# Designing a nanobody against the phosphocarrier protein HPr

Target, HPr from Lacrimispora saccharolytica: MKAFDYTVREQSGIHARPAVKLAMESQKYNSRIILFLDEKTADASDVMAIMGLNIKFDDIIRVEITGTDEDTAYEGLRDFLFNRLPY

Starting nanobody, numbered sequentially along the chain: QVQLQESGGGLVQAGDSLRLSCTTSGSTLGIYNMGWFRQAPGEEREFGASILDSGATNYADSVKGRFTISRDNAKNTVYLQMNSLKAEDTAVYYCAALYFAGSDYSDFLLYWGQGTQVTVSS

The two are predicted to dock like this:
Amino acid sequence: MKAFDYTVREQSGIHARPAVKLAMESQKYNSRIILFLDEKTADASDVMAIMGLNIKFDDIIRVEITGTDEDTAYEGLRDFLFNRLPY
Amino acid sequence: QVQLQESGGGLVQAGDSLRLSCTTSGSTLGIYNMGWFRQAPGEEREFGASILDSGATNYADSVKGRFTISRDNAKNTVYLQMNSLKAEDTAVYYCAALYFAGSDYSDFLLYWGQGTQVTVSS
Repeated sequence: MKAFDYTVREQSGIHARPAVKLAMESQKYNSRIILFLDEKTADASDVMAIMGLNIKFDDIIRVEITGTDEDTAYEGLRDFLFNRLPY
Repeated sequence: QVQLQESGGGLVQAGDSLRLSCTTSGSTLGIYNMGWFRQAPGEEREFGASILDSGATNYADSVKGRFTISRDNAKNTVYLQMNSLKAEDTAVYYCAALYFAGSDYSDFLLYWGQGTQVTVSS
């Protein structure tokens, strides 16, 4: 299992459009990717589950990755969230 | 253009079961990821359950084991079977439909129903 935290820089949070992009990135990997916000969780491959977290600017989400390609998924998701998701 | 109509809400007692329906019109259900969200007074709309176009399902932790989402594409209808209802399940329940356009999923369409009230008295 690999994990990291991400402080949300997106001023409107992770609403529908960023949620779709995150889900599409997550689906590239064979790992199970779970997002945590406080006590709530979402499967990162499911846009509706991500939207339902109501992730806001400055929230800290935890990303947990488990699978056969978890090292690749970890690097890819970190790069995506820190560098490629528009805010 | 898709329209969503929820039905089946009402007033029930804790421990009761209730089945919600969401009927789509204007397009076929089978190309959509479908979901149920709920919103209690003074709270944000939260995820309840989803069923993807593949048939895969996801549930919020608060409803796992009690709620079941299913779809009948021939009837253009998605169901939410709600068992062992609790007072904290009291909310307006919204149906949602998500369609991805194009092979890269860069475009999407998201539709919401008008909601159906579920009230659970203790």

All structures and binding effects here are computed by a model, and none is measured.

## The middle of the interface

Problem: How would S50W with L52I change the binder's engagement with the target, taking the starting nanobody as the reference?

Solution: Predicted engagement weakens greatly, and the model cannot place the variant reliably. In the reference, CDR2's Ser50 hydrogen-bonds to target Asp46 and lies against Met48, while binder Leu52 grazes Asp46. Tryptophan removes the hydroxyl and probably crowds the site, though L52I may contribute.

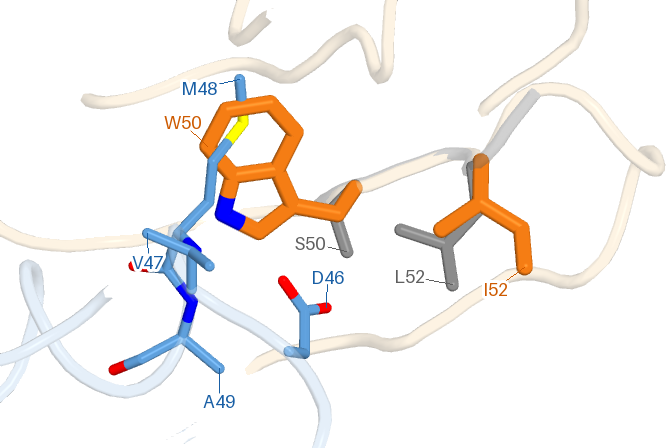
S50W and L52I laid onto the reference pose near target Asp46, Val47, Met48 and Ala49, with old side chains gray, new ones orange and target residues blue. Only one of the repeated predictions is pictured each time, with dashes for its possible hydrogen bonds; the text goes by what most predictions agree on, which may be fewer bonds.

Problem: What happens to binding of the target when the binder carries I31L and L98D?

Solution: Predicted binding deteriorates. CDR1 position 31 makes no lasting contact either way. In CDR3, Leu98 rests on target Val47, whereas Asp98 meets Met48, and surrounding contacts rearrange, with binder Phe108 leaving target Ala16. A carboxylate probably suits this nonpolar patch poorly.

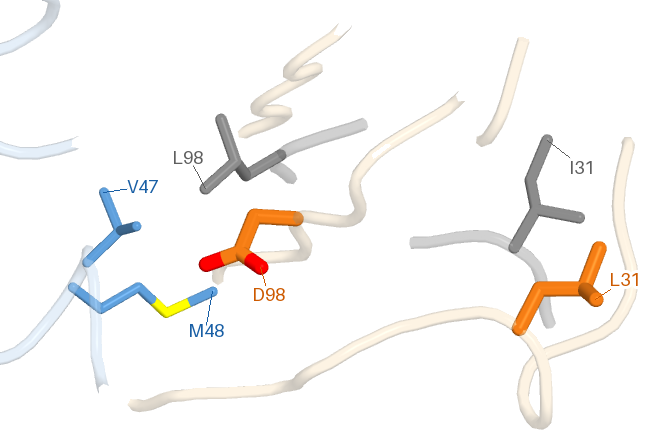
L98D and I31L with target Val47 and Met48.

Problem: Is the G35V, A96I variant predicted to bind the target more strongly?

Solution: No, it appears to bind far more weakly, with no dependable pose. The binder's Gly35 (CDR1) and Ala96 (CDR3) both brush target Met48. Their small size may leave room for the methionine that branched side chains would fill.

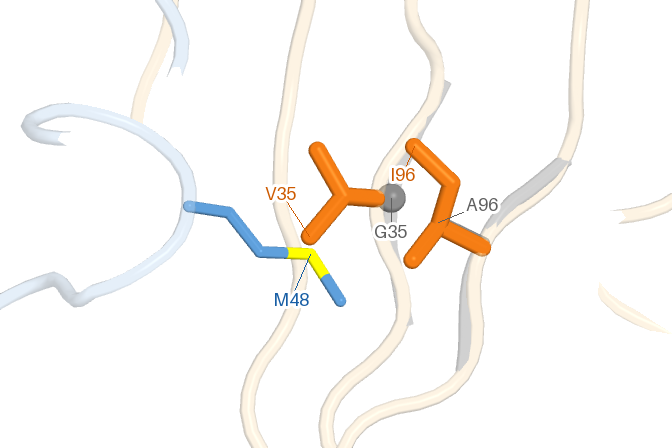
G35V and A96I laid onto the reference pose beside target Met48.

Problem: Rank L98W with Y105F against the reference: which binds the target more strongly?

Solution: The reference is predicted to bind much more strongly, and the variant's placement is uncertain. In the reference, binder Leu98 meets target Val47 and binder Tyr105 meets Met24. Both replacements are hydrophobic, so that property alone seems insufficient: the indole may be too large, or the lost hydroxyl may matter.

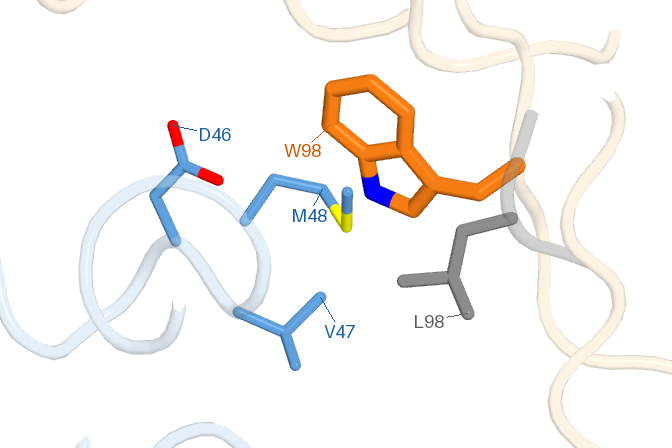
L98W with target Asp46, Val47 and Met48.

Problem: How should the N58K, L98Q variant be ranked against the reference in binding the target?

Solution: Far below it in the prediction, without a trustworthy pose. CDR2's Asn58 hydrogen-bonds to target Asp46. Lysine offers a complementary charge but may be too long to reproduce that bond, while Gln98 would bring a polar amide to target Val47.

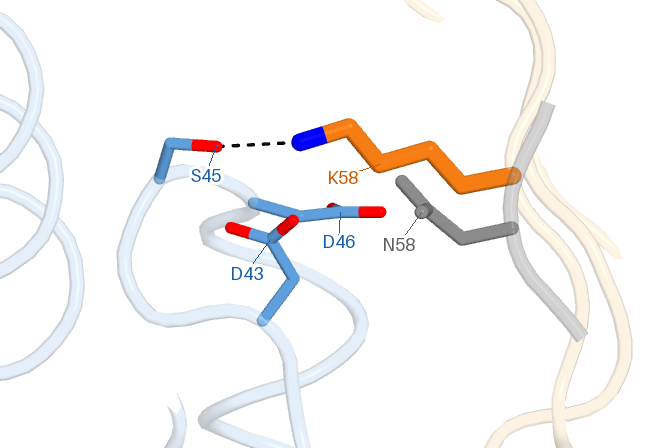
N58K with target Asp43, Ser45 and Asp46.

## CDR3 and the target's helices

Problem: Evaluate F108K with L110R: better binder, worse binder, or equivalent?

Solution: A much worse binder by prediction, and one the model cannot dock convincingly. The binder's Phe108 covers target Ala16, Arg17 and Val20, and its Leu110 touches Met51. Positive charges probably fit these largely nonpolar contacts badly, especially beside Arg17.

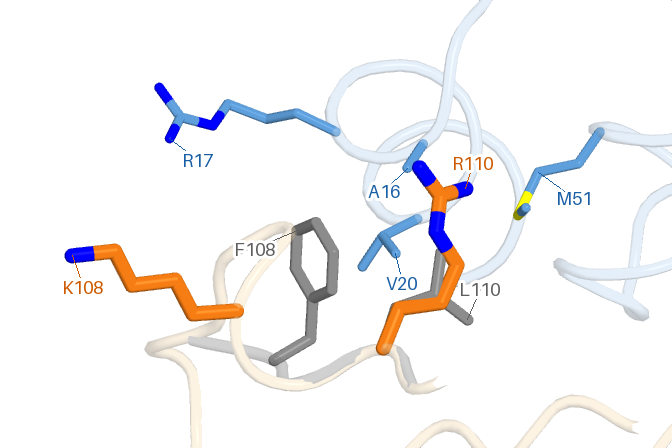
F108K and L110R laid onto the reference pose near target Ala16, Arg17, Val20 and Met51.

Problem: How would G35Y with L98A change the binder's engagement with the target?

Solution: It sharply weakens predicted engagement, leaving no reliable pose. Tyrosine adds a ring where binder Gly35 skims target Met48, and alanine removes the leucine carbons that reach target Val47. Crowding, a cavity or both could be responsible.

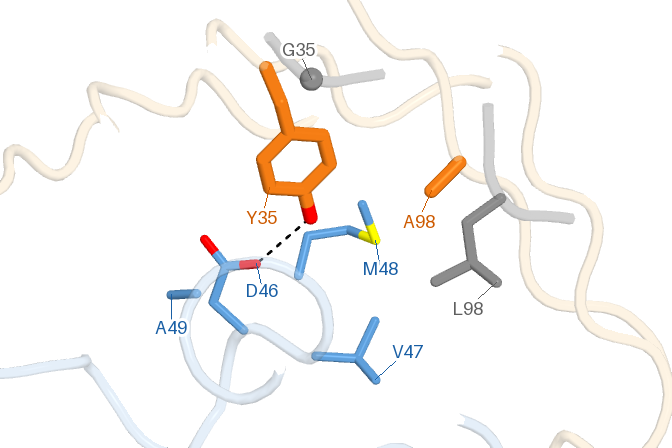
G35Y and L98A with target Asp46, Val47, Met48 and Ala49.

Problem: What happens to binding when the binder carries Y105L and F108S?

Solution: Predicted binding deteriorates greatly. Binder Leu105 keeps the tyrosine's contact with target Met24 and adds Val20, but Ser108 loses the hold on Ala16, Arg17 and Val20. Binder Phe100 also leaves target Val47. Loss of the ring at 108 is the likelier cause.

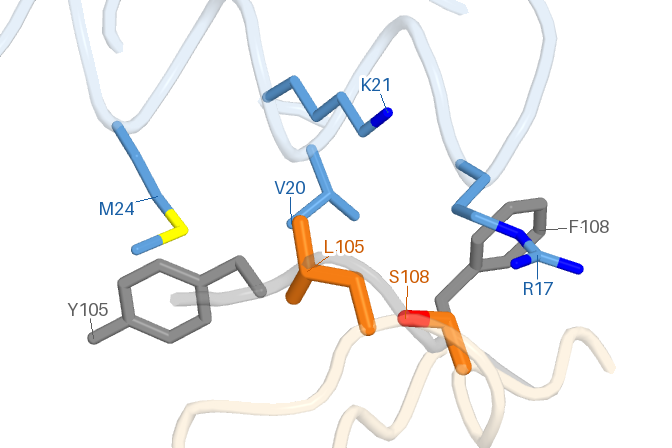
Y105L and F108S, with the old binder laid onto the new pose, near target Arg17, Val20, Lys21 and Met24.

## CDR2 and the target's aspartates

Problem: Is the D53T, A56R variant predicted to bind the target more strongly?

Solution: Yes, it appears to bind more strongly, and it becomes the reference. Neither CDR2 position has a lasting contact beforehand, and Thr53 still has none. Arg56, however, forms a salt bridge with target Asp43, despite approaching the like-charged target Arg32. Binder Asn58 also reaches Asp43, and Ala96 settles against target Met48. The bridge and the removal of a negative charge plausibly suit this acidic stretch.

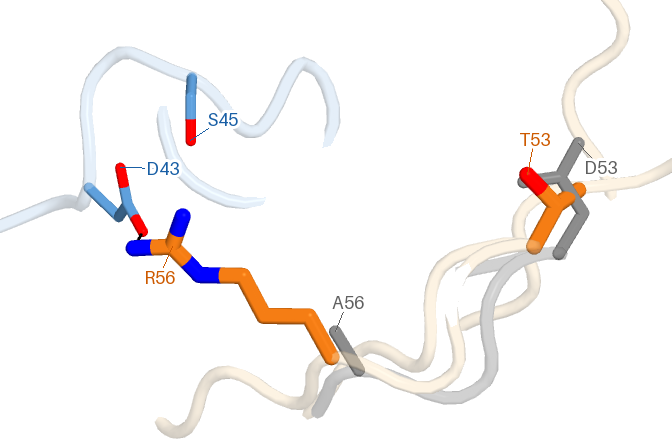
A56R and D53T with target Asp43 and Ser45.

Problem: Rank L52D with G102T against the reference: which binds more strongly?

Solution: The variant is predicted to be stronger and is carried forward. Binder Asp52 gives up leucine's faint contact with target Asp46, and CDR3 position 102 engages nothing steadily before or after. Framework Trp112 gains target Met51, while framework Phe47 leaves target Gly52. Binder Arg56 loses both its salt bridge and its proximity to Arg32. These contacts do not clearly explain the gain.

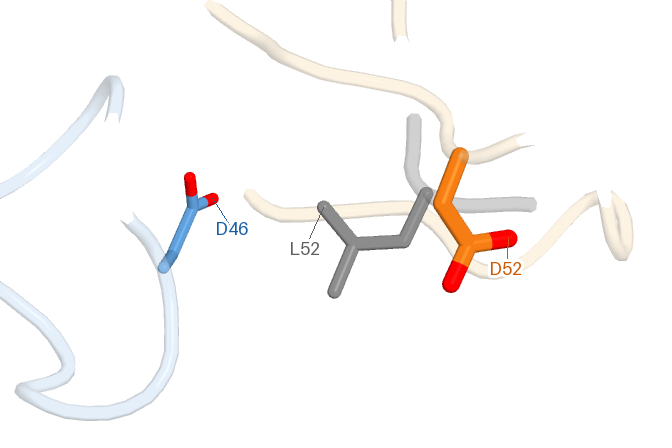
L52D with target Asp46.

Problem: How should the S50T, F108M variant be ranked against the reference?

Solution: Far below it in predicted binding. Binder Thr50 preserves the hydrogen bond to target Asp46 and adds contact with Met48. Met108 keeps target Val20 but loses Ala16 and Arg17, suggesting that a flexible chain cannot cover this helix as a flat ring does.

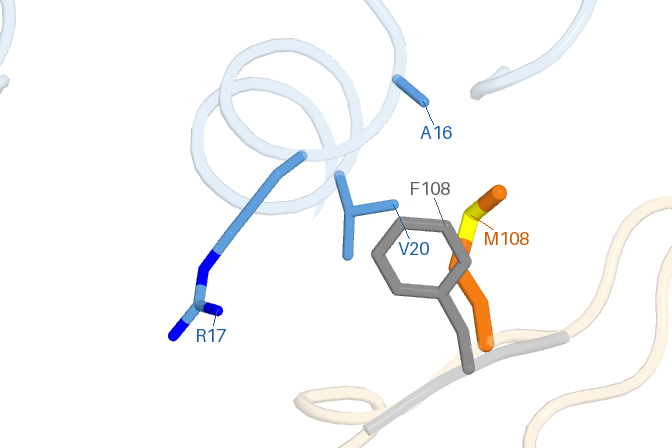
F108M with target Ala16, Arg17 and Val20.

Problem: Evaluate S50M with S106T: better binder, worse binder, or equivalent?

Solution: A worse binder, according to the model. Binder Met50 lies against target Asp46 but cannot supply serine's hydrogen bond. In CDR3, Thr106 turns a slight touch on target Arg17 into a backbone hydrogen bond, which apparently does not compensate.

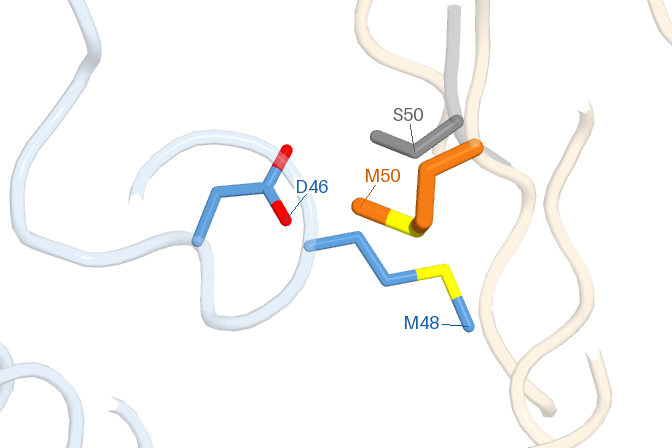
S50M with target Asp46 and Met48.

## CDR3 and the target's hydrophobic surface

Problem: How would A96G with F108H change the binder's engagement with the target?

Solution: Predicted engagement falls steeply. Binder Gly96 grazes target Met48 as alanine does. His108 retains target Arg17 and Val20 but not Ala16, and binder Trp112 leaves Met51. A smaller, more polar ring may cover the helix less well, and glycine may loosen the base of CDR3.

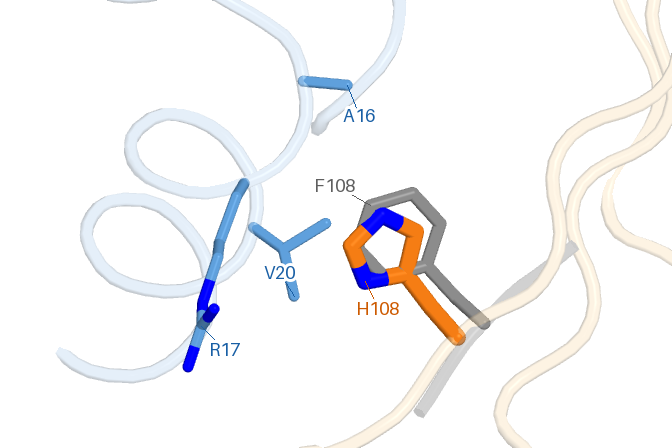
F108H with target Ala16, Arg17 and Val20.

Problem: What happens to binding when the binder carries F100W and L110V?

Solution: Binding is expected to deteriorate. Binder Trp100 extends phenylalanine's contact with target Val20 to Met24 and Val47, but the shorter Val110 no longer reaches Met51. Either that loss outweighs the added coverage, or the larger ring has its own cost.

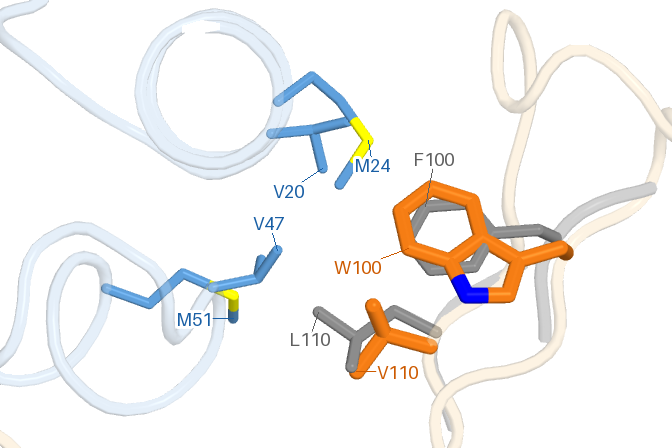
F100W and L110V with target Val20, Met24, Val47 and Met51.

## Positions across the CDR loops

Problem: Is the D52F, L109E variant predicted to bind the target more strongly?

Solution: Yes, it appears stronger and takes over as the reference. Unlike Asp52, binder Phe52 rests against target Asp46. Binder Arg56 regains its salt bridge to Asp43 and adds a hydrogen bond to Ser45. CDR3 position 109 has no stable contact in either form. Removing a negative charge near the target's aspartates probably helps, although L109E may contribute indirectly.

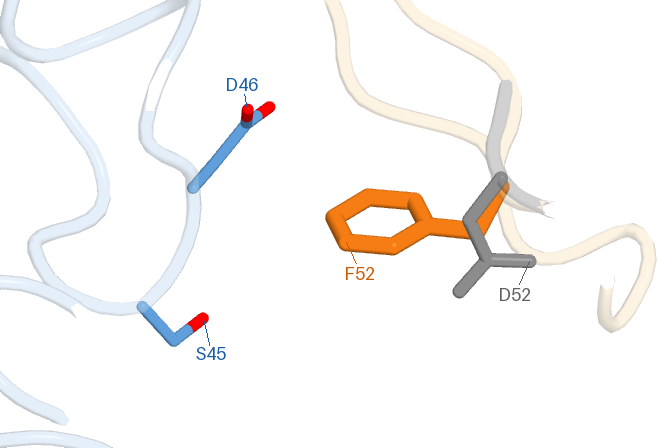
D52F with target Ser45 and Asp46.

Problem: Rank L98R with F108M against the reference: which binds more strongly?

Solution: The reference, by a wide predicted margin. Binder Arg98 still touches target Val47 but brings charge to a nonpolar surface, and Met108 again holds only Val20. Binder Phe100 leaves Val20 and Trp112 leaves Met51, while Phe47 regains target Gly52. The hydrophobic contacts seem to loosen together.

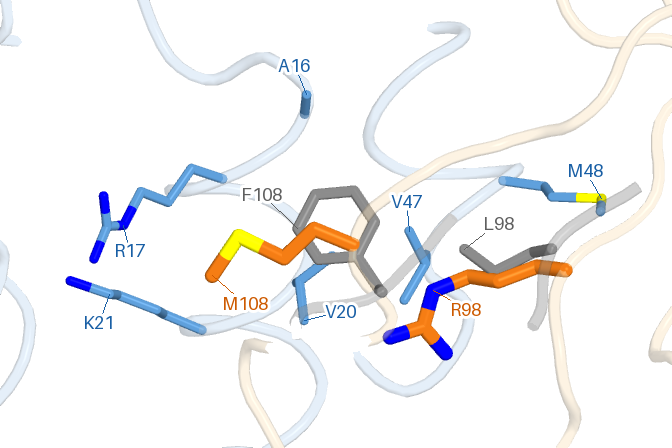
F108M and L98R with target Ala16, Arg17, Val20, Lys21, Val47 and Met48.

Problem: How should the A96F, L98V variant be ranked against the reference?

Solution: Far below it, as modelled. Binder Phe96 presses on target Met48 and Met51, but Val98 loses Val47 and only skims Met48. Binder Phe37, Ser50 and Phe100 gain methionine contacts, yet Asp61 loses its hydrogen bond to target Thr41, Phe108 leaves Ala16, and Leu110 leaves Met51. The new ring may push the interface out of register.

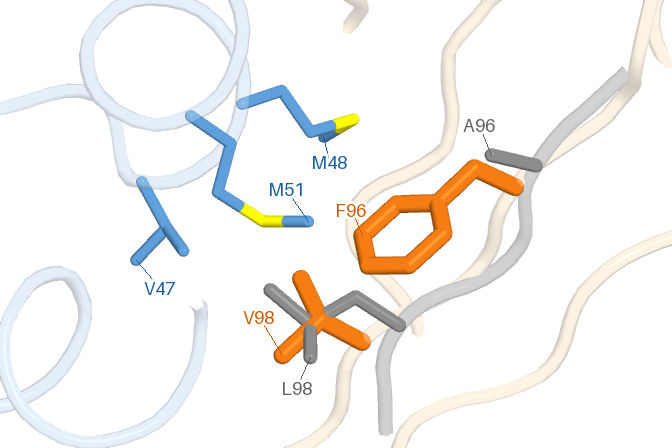
A96F and L98V with target Val47, Met48 and Met51.

Problem: Evaluate N33R with F108S: better binder, worse binder, or equivalent?

Solution: A far worse binder in the prediction. CDR1's Asn33 brushes target Met48; Arg33 also reaches Met24, Gln27, Ser45 and Val47, all only lightly. Binder Ser50 gains Met48, but Ser108 keeps just a faint touch on target Val20. Scattered light contacts seem unable to replace the ring's broad coverage.

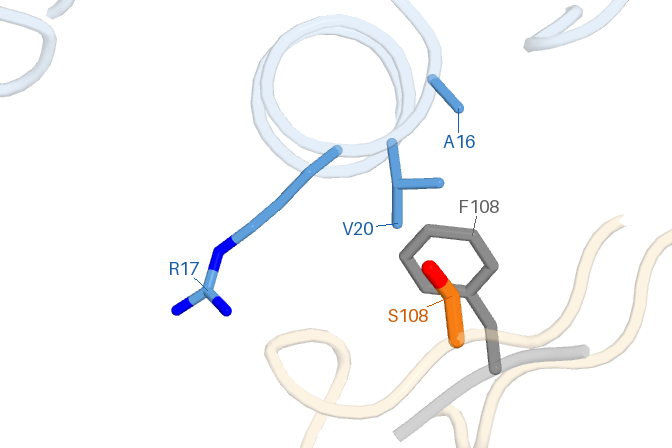
F108S with target Ala16, Arg17 and Val20.

Problem: How would F52W with A96E change the binder's engagement with the target?

Solution: It weakens predicted engagement. Binder Trp52 stays against target Asp46, adds a hydrogen bond to it and reaches Val47. Glu96, however, sets a charge loosely beside target Met48 and Met51, and binder Trp112 loses Met51. The glutamate is the likelier culprit, though the mutations are not tested separately.

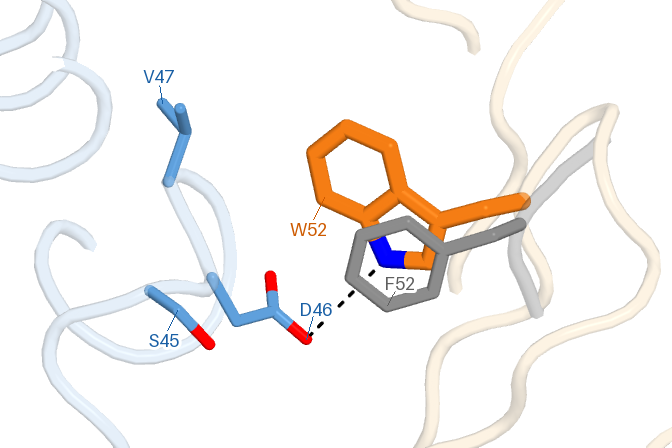
F52W with target Ser45, Asp46 and Val47.

## What HPr wants from a binder

The best design carries L52F (by way of aspartate), D53T, A56R, G102T and L109E. It is predicted to bind far better than the starting nanobody, with a confidently modelled interface.

Final sequence: QVQLQESGGGLVQAGDSLRLSCTTSGSTLGIYNMGWFRQAPGEEREFGASIFTSGRTNYADSVKGRFTISRDNAKNTVYLQMNSLKAEDTAVYYCAALYFATSDYSDFELYWGQGTQVTVSS

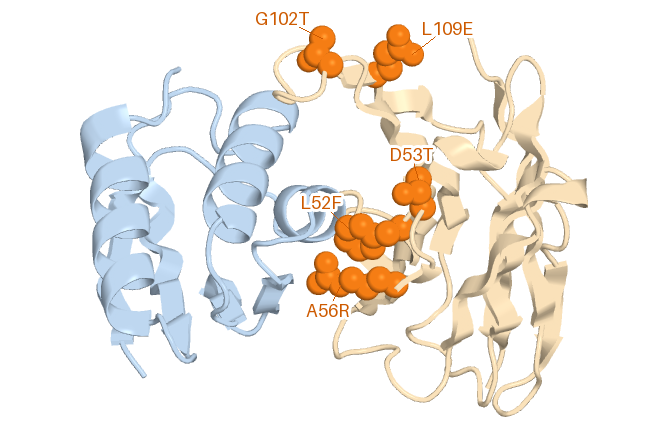
The final complex, with the target pale blue, the binder pale orange and side chains that differ from the start as orange spheres.

Because mutations come in pairs, the preferences at single positions are inferences.

On the target's helices, the predictions favor well-fitted hydrophobic side chains. Binder Phe108 covers Ala16, Arg17 and Val20, and every variant replacing it is predicted to be far weaker. Binder Leu98 meets Val47, and no smaller, larger or polar replacement tried ranks as well. Binder Phe100 and Tyr105 cover Val20 and Met24, Leu110 and Trp112 cover Met51, and Phe37 and Phe47 flank Met48.

Along the target's acidic stretch, the predictions favor compact hydrogen-bond donors at binder positions 50 and 58 for Asp46, phenylalanine at 52, and arginine at 56 for Asp43 and Ser45. Further polar contacts complete the final interface: binder Glu44 and Glu46 pair with target Lys56 and Lys40, Asp61 bonds to Thr41, and backbone hydrogen bonds join binder Arg45 to target Asn54 and binder Ser106 to target Arg17.

The predictions favor keeping binder Gly35 and Ala96 beside target Met48, and avoiding bulk at 35, 50 and 96 or charge at 96, 98, 108 and 110. Every predicted gain comes from changing positions with little or no previous target contact, while the central residues stay as they are.